# Side-chain swaps in a minibinder against a DUF1499 protein

The target is a bacterial DUF1499 domain-containing protein.

Target sequence: MGWLAGKRPTDLGVRGGRLKPAPSTPNAVHSQVKGGVHAIEPFGYRASRHDAMEAIAQIVAGMKGARIVARSDDYLYAEFETAWLGFVDDVEFYAPPETKVVHVRSASRLGHSDLGVNRRRVEAIRARFSERGL

Starting binder sequence: QKHPDLSEVAQELIELLAIFVFKGLSPEERRRYRSPFKEVVKEHGITEKEIEKAIKEAVKEYGIDDKTLKELIKVAKEFFKALR

Computed backbone of the complex, before any changes:
């Protein structure tokens, strides 16, 4: 267990087509937020939703410190634990039907500022996702 | 070349310092968090100067204001003083 892991949230998931709102602190990114420090682009795809979600699962499973916690046809939740102090970020992906986008929320469990870690993680995943040509 | 990017270790240490600046921590939490800071710093030979440089780079990159920068450096100096 990481020294700074915190407690796993019990209120993650999708409700009314939306991921949990962004926190007030600058330690998260969220693709369903318009503008501001939390805003980030969703992942666009042209293939099937299944292929898009499978690719994300494979990418995440291969990333340092990642652990997939929950997965369904349209949703994936993973924890990312940092190497030295054991901070945990909670990362969620949601693919609404017929939108051809995968929304993402990546948020630090503890702290105030993540120093851009959540944004960099999402962009690294996006880069690998884009290489798949989906 | 020693730190061509913000190292993972330095970044995690700065995240911990940010907790001290922005959260009200109990005395138990302060003792709990100080120990891992101290261990990581000693294990990797990280200097106060390197942390201060990394703080300045992170603040500039992520648009954190001058007040926050000063507080982060102040807390870093307090932690390094406690190591001596």
């Amino acid at each position: 267990m990481g020294w700074l892991a915190g407690k796993r949230p019990t209120d993650l998931g999708v409700r009314g087509g939306r991921l949990k709102p962004a926190p007030s602190t600058p330690n998260a990114v969220h693709s369903q937020v318009k503008g501001g420090v939390h805003a980030i682009e969703p992942f666009g795809y042209r293939a099937s939703r299944h292929d898009a979600m499978e690719a994300i699962a494979q990418i995440v499973a291969g990333m340092k410190g990642a652990r997939i916690v929950a997965r369904s046809d349209d949703y994936l939740y993973a924890e990312f634990e940092t190497a030295w102090l054991g901070f945990v970020d909670d990362v969620e992906f949601y693919a609404p039907p017929e939108t051809k986008v995968v929304h993402v929320r990546s948020a630090s469990r503890l702290g105030h500022s993540d120093l851009g870690v959540n944004r960099r993680r999402v962009e690294a995943i996006r880069a690998r996702f884009s290489e798949r040509g989906l | 070349q020693k730190h061509p990017d913000l190292s993972e270790v330095a970044q995690e240490l700065i995240e911990l310092l940010a907790i001290f600046v922005f959260k009200g921590l109990s005395p138990e939490e302060r003792r709990r968090y100080r120990s891992p800071f101290k261990e990581v710093v000693k294990e990797h030979g990280i200097t106060e100067k390197e942390i201060e440089k990394a703080i300045k780079e992170a603040v500039k990159e992520y648009g954190i204001d001058d007040k926050t920068l000063k507080e982060l450096i102040k807390v870093a100096k307090e932690f390094f003083k406690a190591l001596r």

All structures and binding effects here are computed predictions, and experiments might show something different.

## Helix 1 and its flanks

Round 1 combines F22H/E48Q/Y62H, which is predicted to be beneficial and becomes the running best. Binder H62 keeps the tyrosine's hydrogen bond to the backbone of target L115 but gives up target G116 and R120. Binder position 22 still rests against target H112, and position 48 has no lasting partner. The contacts don't single out a cause.

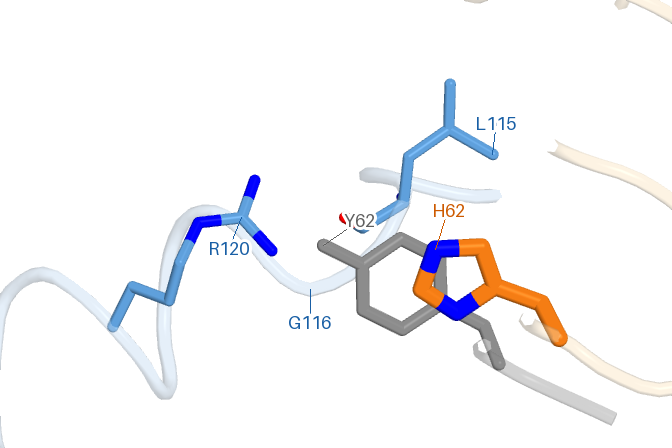
Y62H beside target L115, G116 and R120, with the old side chain gray, the new one orange and target residues blue. Each close-up shows one of several predicted models, with close polar atoms joined by dashes; a bond that most other predictions lack is treated as absent in the text.

In round 2, I19V/H22F/E39Y is predicted to be deleterious and is dropped. In the running best, these positions meet target F87 and G111, H112, and W3, respectively. The variant cannot be placed reliably, so valine falling short of target F87 is only one possibility.

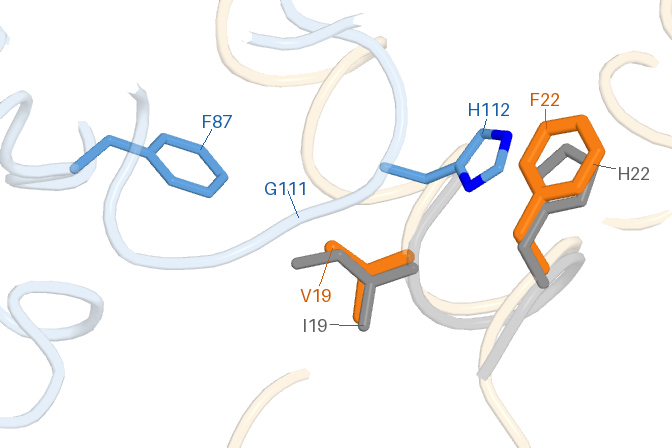
I19V and H22F with target F87, G111 and H112.

Round 3 makes the single swap E15M, predicted to be beneficial and carried forward. Both side chains lie against target F87, D114 and L115. Methionine probably suits the two hydrophobic neighbors better, and it removes a negative charge beside the aspartate.

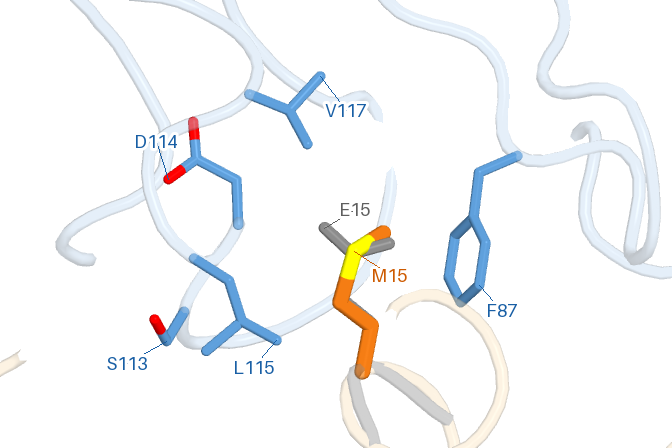
E15M among target F87, D114 and L115.

M15Q follows in round 4 and is predicted to be deleterious, so methionine stays. Glutamine reaches the same residues and even adds a hydrogen bond to the backbone of target D114, though contacts elsewhere with target W84 and G111 lapse. Nonpolar packing seems to be worth more here than that bond.

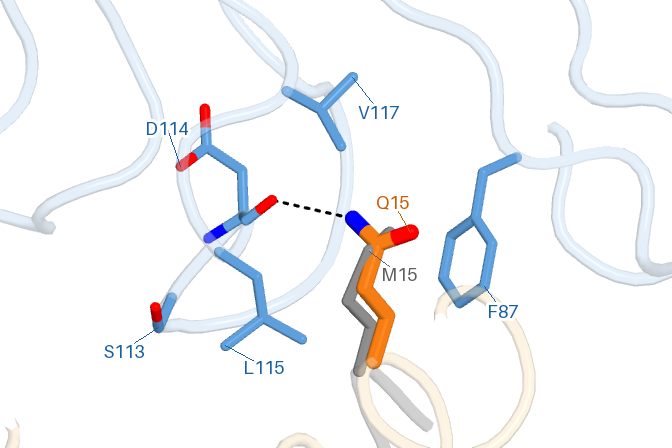
M15Q among target F87, D114 and L115.

For round 5, E8I/Q11I/L13N is predicted to be strongly deleterious and is discarded. No dependable binding mode emerges. Before the swaps, binder Q11 touches target L115 and hydrogen-bonds to target R120, while binder E8 and L13 only graze the surface. Replacing leucine with asparagine might also destabilize helix 1, but the effects can't be separated.

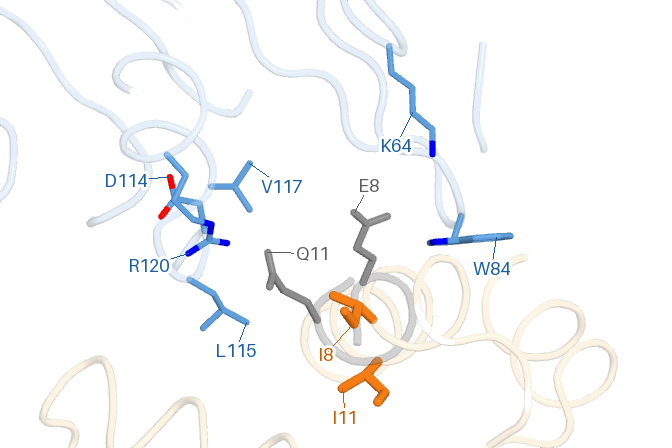
Q11I and E8I laid onto the earlier pose, near target K64, W84, L115 and R120.

Round 6 brings F20V/E43R/I64F, which is predicted to be beneficial and joins the running best. Binder I64, in a loop, makes no lasting contact, whereas phenylalanine reaches target S113 and L115. Binder positions 20 and 43 stay unengaged, so the larger ring is a plausible contributor, although it is not tested alone.

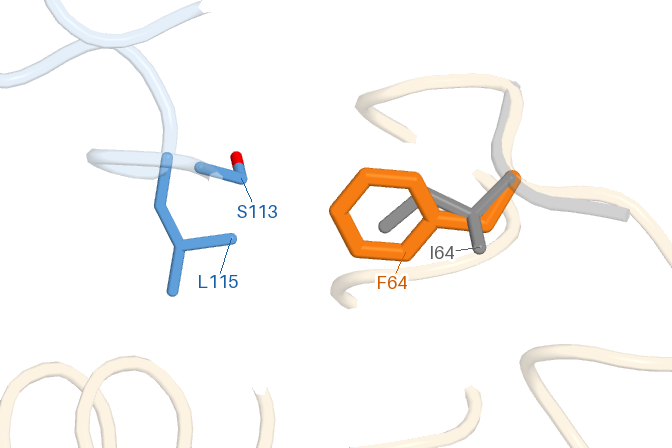
I64F with target S113 and L115.

## Around the target's W84 and L115 loops

D5P/E12A/L16A, in round 7, is predicted to be strongly deleterious and is rejected. In the running best, binder E12 hydrogen-bonds to target T82 and the backbone of target A83, W84 and L85, while binder L16 covers target L4 and L85. A carboxylate is well suited to gathering a loop's backbone amides. Alanine cannot do that or fill leucine's space, which may be why the variant finds no convincing position.

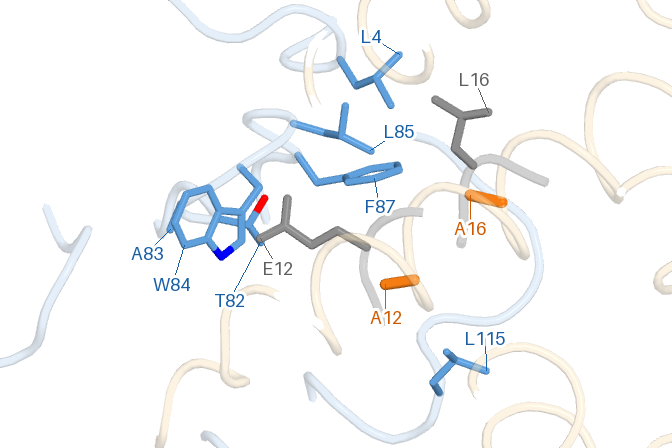
E12A and L16A laid onto the earlier pose, with target L4 and T82 through L85.

Round 8 tries Q11T alone, and it is predicted to be neutral, leaving the running best unchanged. Threonine still touches target L115 but loses the hydrogen bond to target R120, which suggests that bond is dispensable.

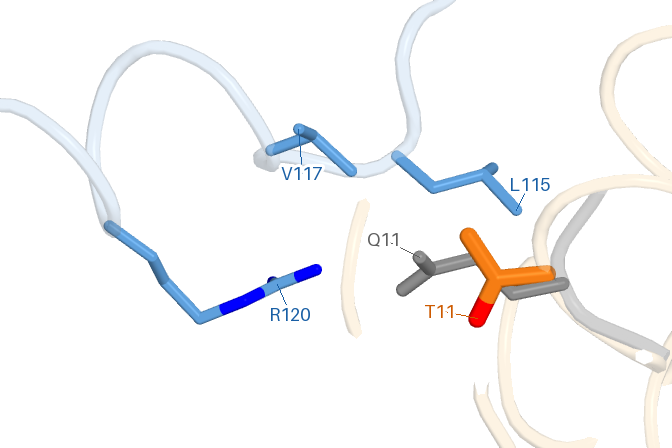
Q11T near target L115, V117 and R120.

In round 9, E8D/Y33F/F64L is predicted to be deleterious and is not kept. Binder position 8 still just brushes target W84, and binder F33 adds target W3 to its contact with L4. Leucine at binder position 64, however, loses target S113 and L115, consistent with the ring having helped in round 6.

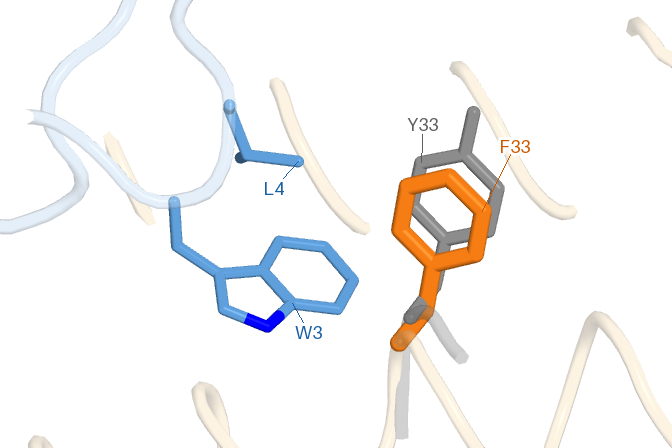
Y33F beside target W3 and L4.

Round 10's swap, E8Q, is predicted to be deleterious, so glutamate remains. Glutamine actually sits more fully against target W84, and the contacts don't explain the loss. Charge may matter, since binder E8 forms a salt bridge with target K64 in the starting model, although not in the current one.

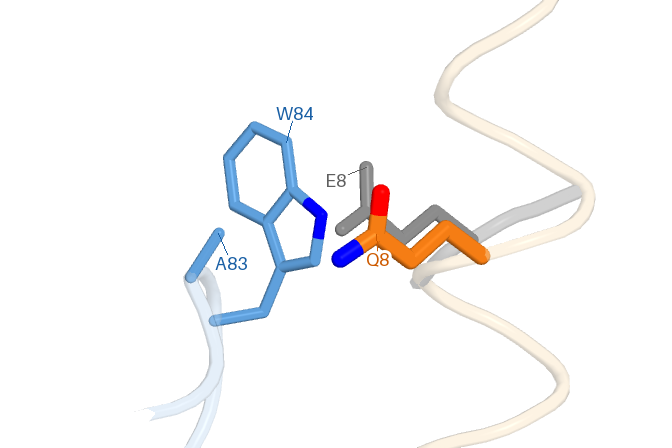
E8Q beside target A83 and W84.

With D5E/G24K/H44A, round 11 is predicted to be beneficial, and all three swaps carry forward. Binder positions 5 and 24 have no persistent target contact before or after. On helix 2, A44 meets target W84 as histidine does, and binder V40 now reaches it too. The smaller residue may let the helix settle against the indole.

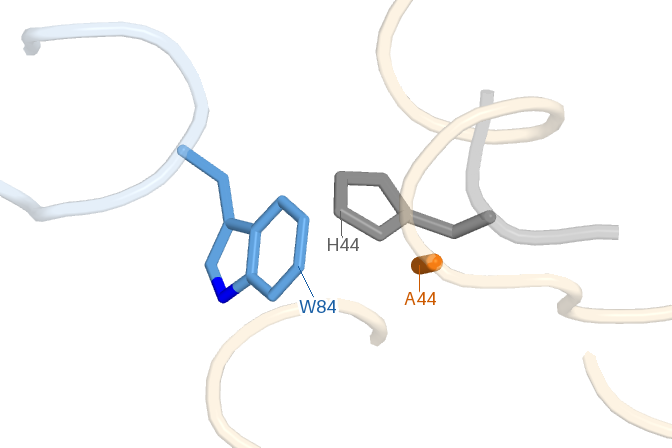
H44A against target W84.

Round 12 introduces Q11T/A18L/L25P, predicted to be beneficial and adopted as the running best. Binder T11 again keeps target L115 and loses R120. Binder L18 now skims target H112, S113 and L115, while loop position 25 remains unengaged. Since Q11T alone is neutral, the gain probably comes from the added leucine surface, a stiffer loop, or both.

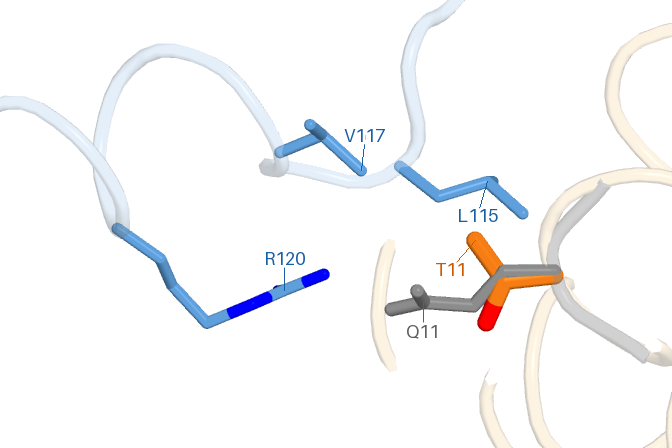
Q11T with target L115, V117 and R120.

E12L/E39D/V40A is predicted to be strongly deleterious in round 13 and is set aside. The variant has no trustworthy docked position. Leucine's side chain cannot accept glutamate's hydrogen bonds from target T82 through L85. The other swaps shorten binder residues that cover target W3, W84 and L85, so they may share the blame.

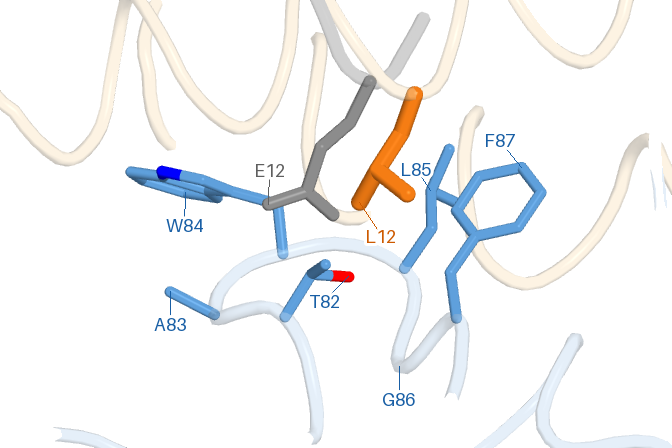
E12L laid onto the earlier pose, beside target T82 through F87.

## Helices 1 and 2 across target F87, W84 and W3

Round 14 tests V9A/I19M/P36M, which is predicted to be neutral and is not retained. Binder A9 keeps target W84, binder M19 keeps target F87 and G111, and binder M36 extends from target W3 to L4. Meanwhile binder L16 loses target L4. These nonpolar exchanges seem mostly to redistribute the packing.

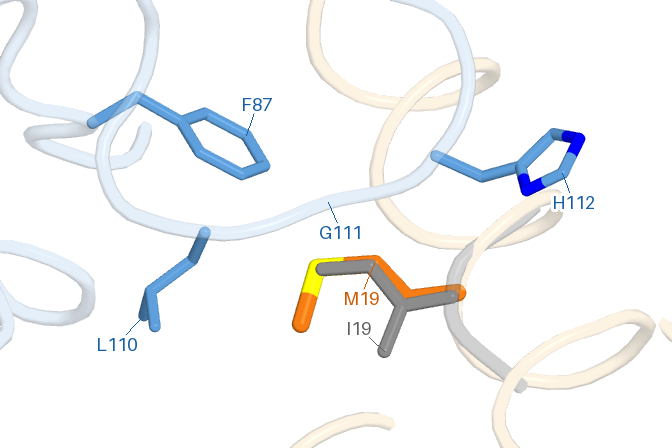
I19M near target F87, L110, G111 and H112.

In round 15, M15R/I19M/P36M is also predicted to be neutral, and the running best stands. The two swaps shared with round 14 behave much as before. Binder R15 preserves methionine's contacts and adds a salt bridge to target D89 and a hydrogen bond to target S108. Its long aliphatic stem may stand in for methionine, with the cost of desolvating its charge offsetting the new bonds.

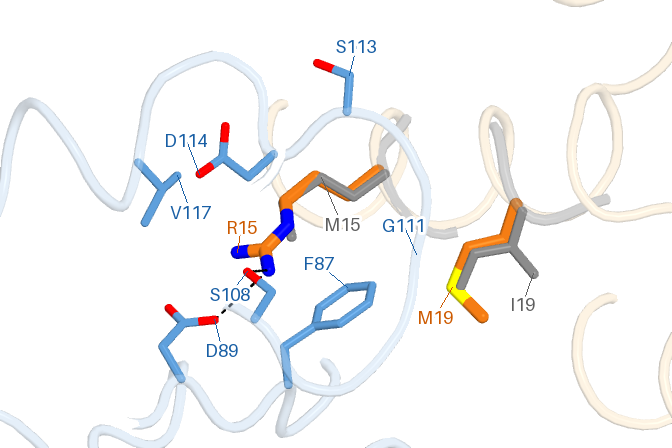
M15R and I19M with target F87, D89, S108, G111 and D114.

Round 16, E8K/V9T/E12T, is predicted to be strongly deleterious and goes no further. No reliable complex forms in the model. Binder E8 pairs with target K64 in the running best, so lysine would bring like charges together. Threonine makes binder position 9 more polar beside target W84, and at position 12 is probably too short to reproduce glutamate's hydrogen bonds.

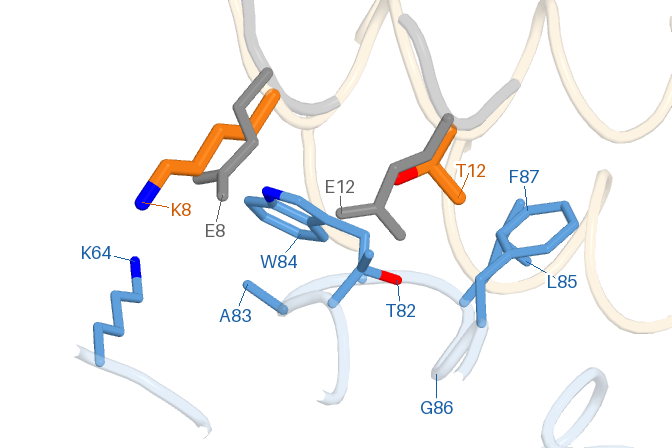
E12T and E8K laid onto the earlier pose, with target K64 and T82 through F87.

E12R/L18K/V40A comes in round 17, is predicted to be strongly deleterious, and is dropped. The binder shifts on the target. Its R12 bonds to target T82 and D89 but loses the backbone hydrogen bonds and approaches the positive target R121. Binder A40 loses target W3 and W84, and binder K18 only grazes target S113. The new salt bridge apparently cannot compensate.

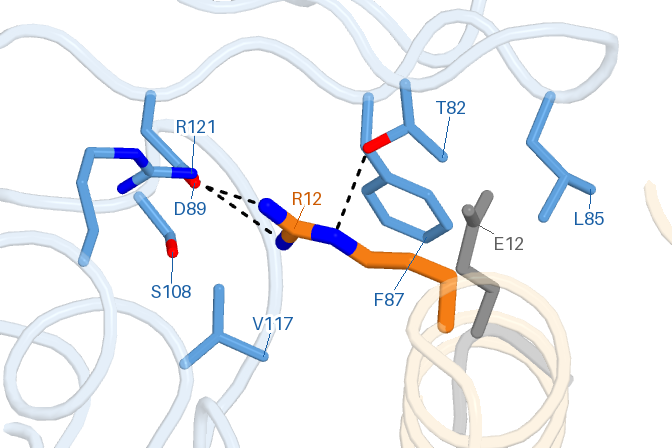
E12R among target T82, L85, F87, D89, V117 and R121.

In round 18, M15N/I19Q/A44K is predicted to be strongly deleterious and is rejected. Binder positions 15 and 19 both lose target F87, although binder L16 now touches it, and binder K44 retains target W84. Putting polar amides where hydrophobic side chains cover an aromatic ring is the likely cost.

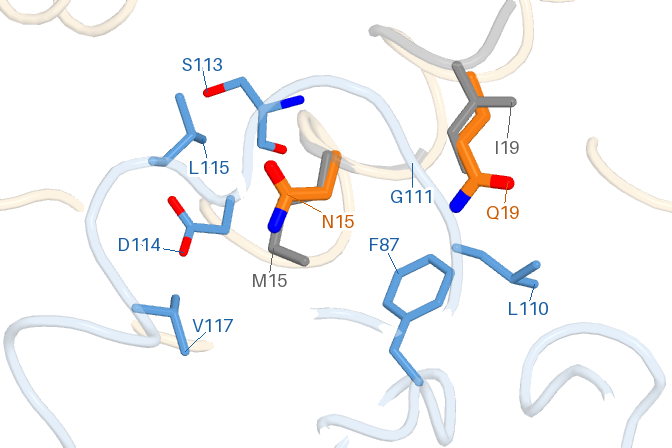
M15N and I19Q near target F87, G111, D114 and L115.

Round 19 makes L13F/I14Y/R43S, predicted to be strongly deleterious and not carried forward. The new rings contact target L85 and L115, respectively, while serine retains little of arginine's contact with target W84. Binder H62 loses its hydrogen bond to target L115, and binder F64 loses target S113, so the added bulk may be displacing neighbors.

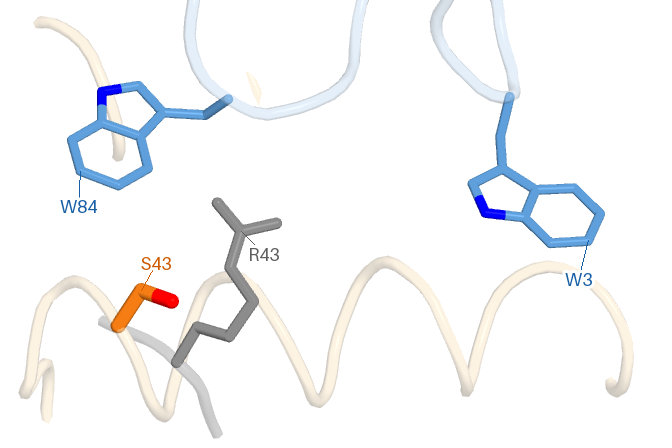
R43S with target W3 and W84.

## The interface as a whole

The best design overall comes from round 12, and its accumulated swaps are predicted to be strongly beneficial relative to the start.

Its sequence: QKHPELSEVATELIMLLLIVVHKKPSPEERRRYRSPFKEVVKRAGITQKEIEKAIKEAVKEHGFDDKTLKELIKVAKEFFKALR

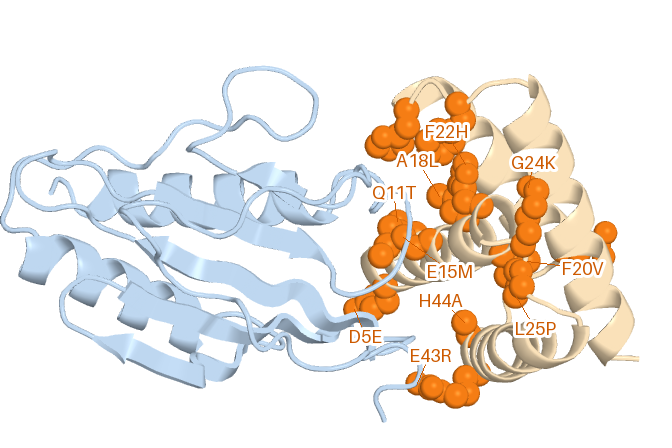
The whole final complex, with the target pale blue, the binder pale orange and side chains that differ from the start as orange spheres.

The predictions favor a polar anchor surrounded by hydrophobic packing. The anchor is binder E12, bonded to the target loop from T82 to L85. Every variant replacing it fares far worse, though each carries other swaps. Glutamate is also preferred to glutamine at binder position 8, near target K64.

Target F87 is best served by sizeable nonpolar residues at binder positions 15 and 19, with the clearest evidence for M15. Around target L115, the favored binder has I14, H62 and an aromatic F64, while position 11 accepts glutamine or threonine. Binder V9, L16, Y33, P36, V40 and a small A44 cover target W3, L4, W84 and L85.

The models argue against acidic or amide side chains at binder position 15 and, less certainly, against bulky rings at 13 and 14. They also give no reason to trade nonpolar packing or the anchor's backbone bonds for an extra hydrogen bond or salt bridge.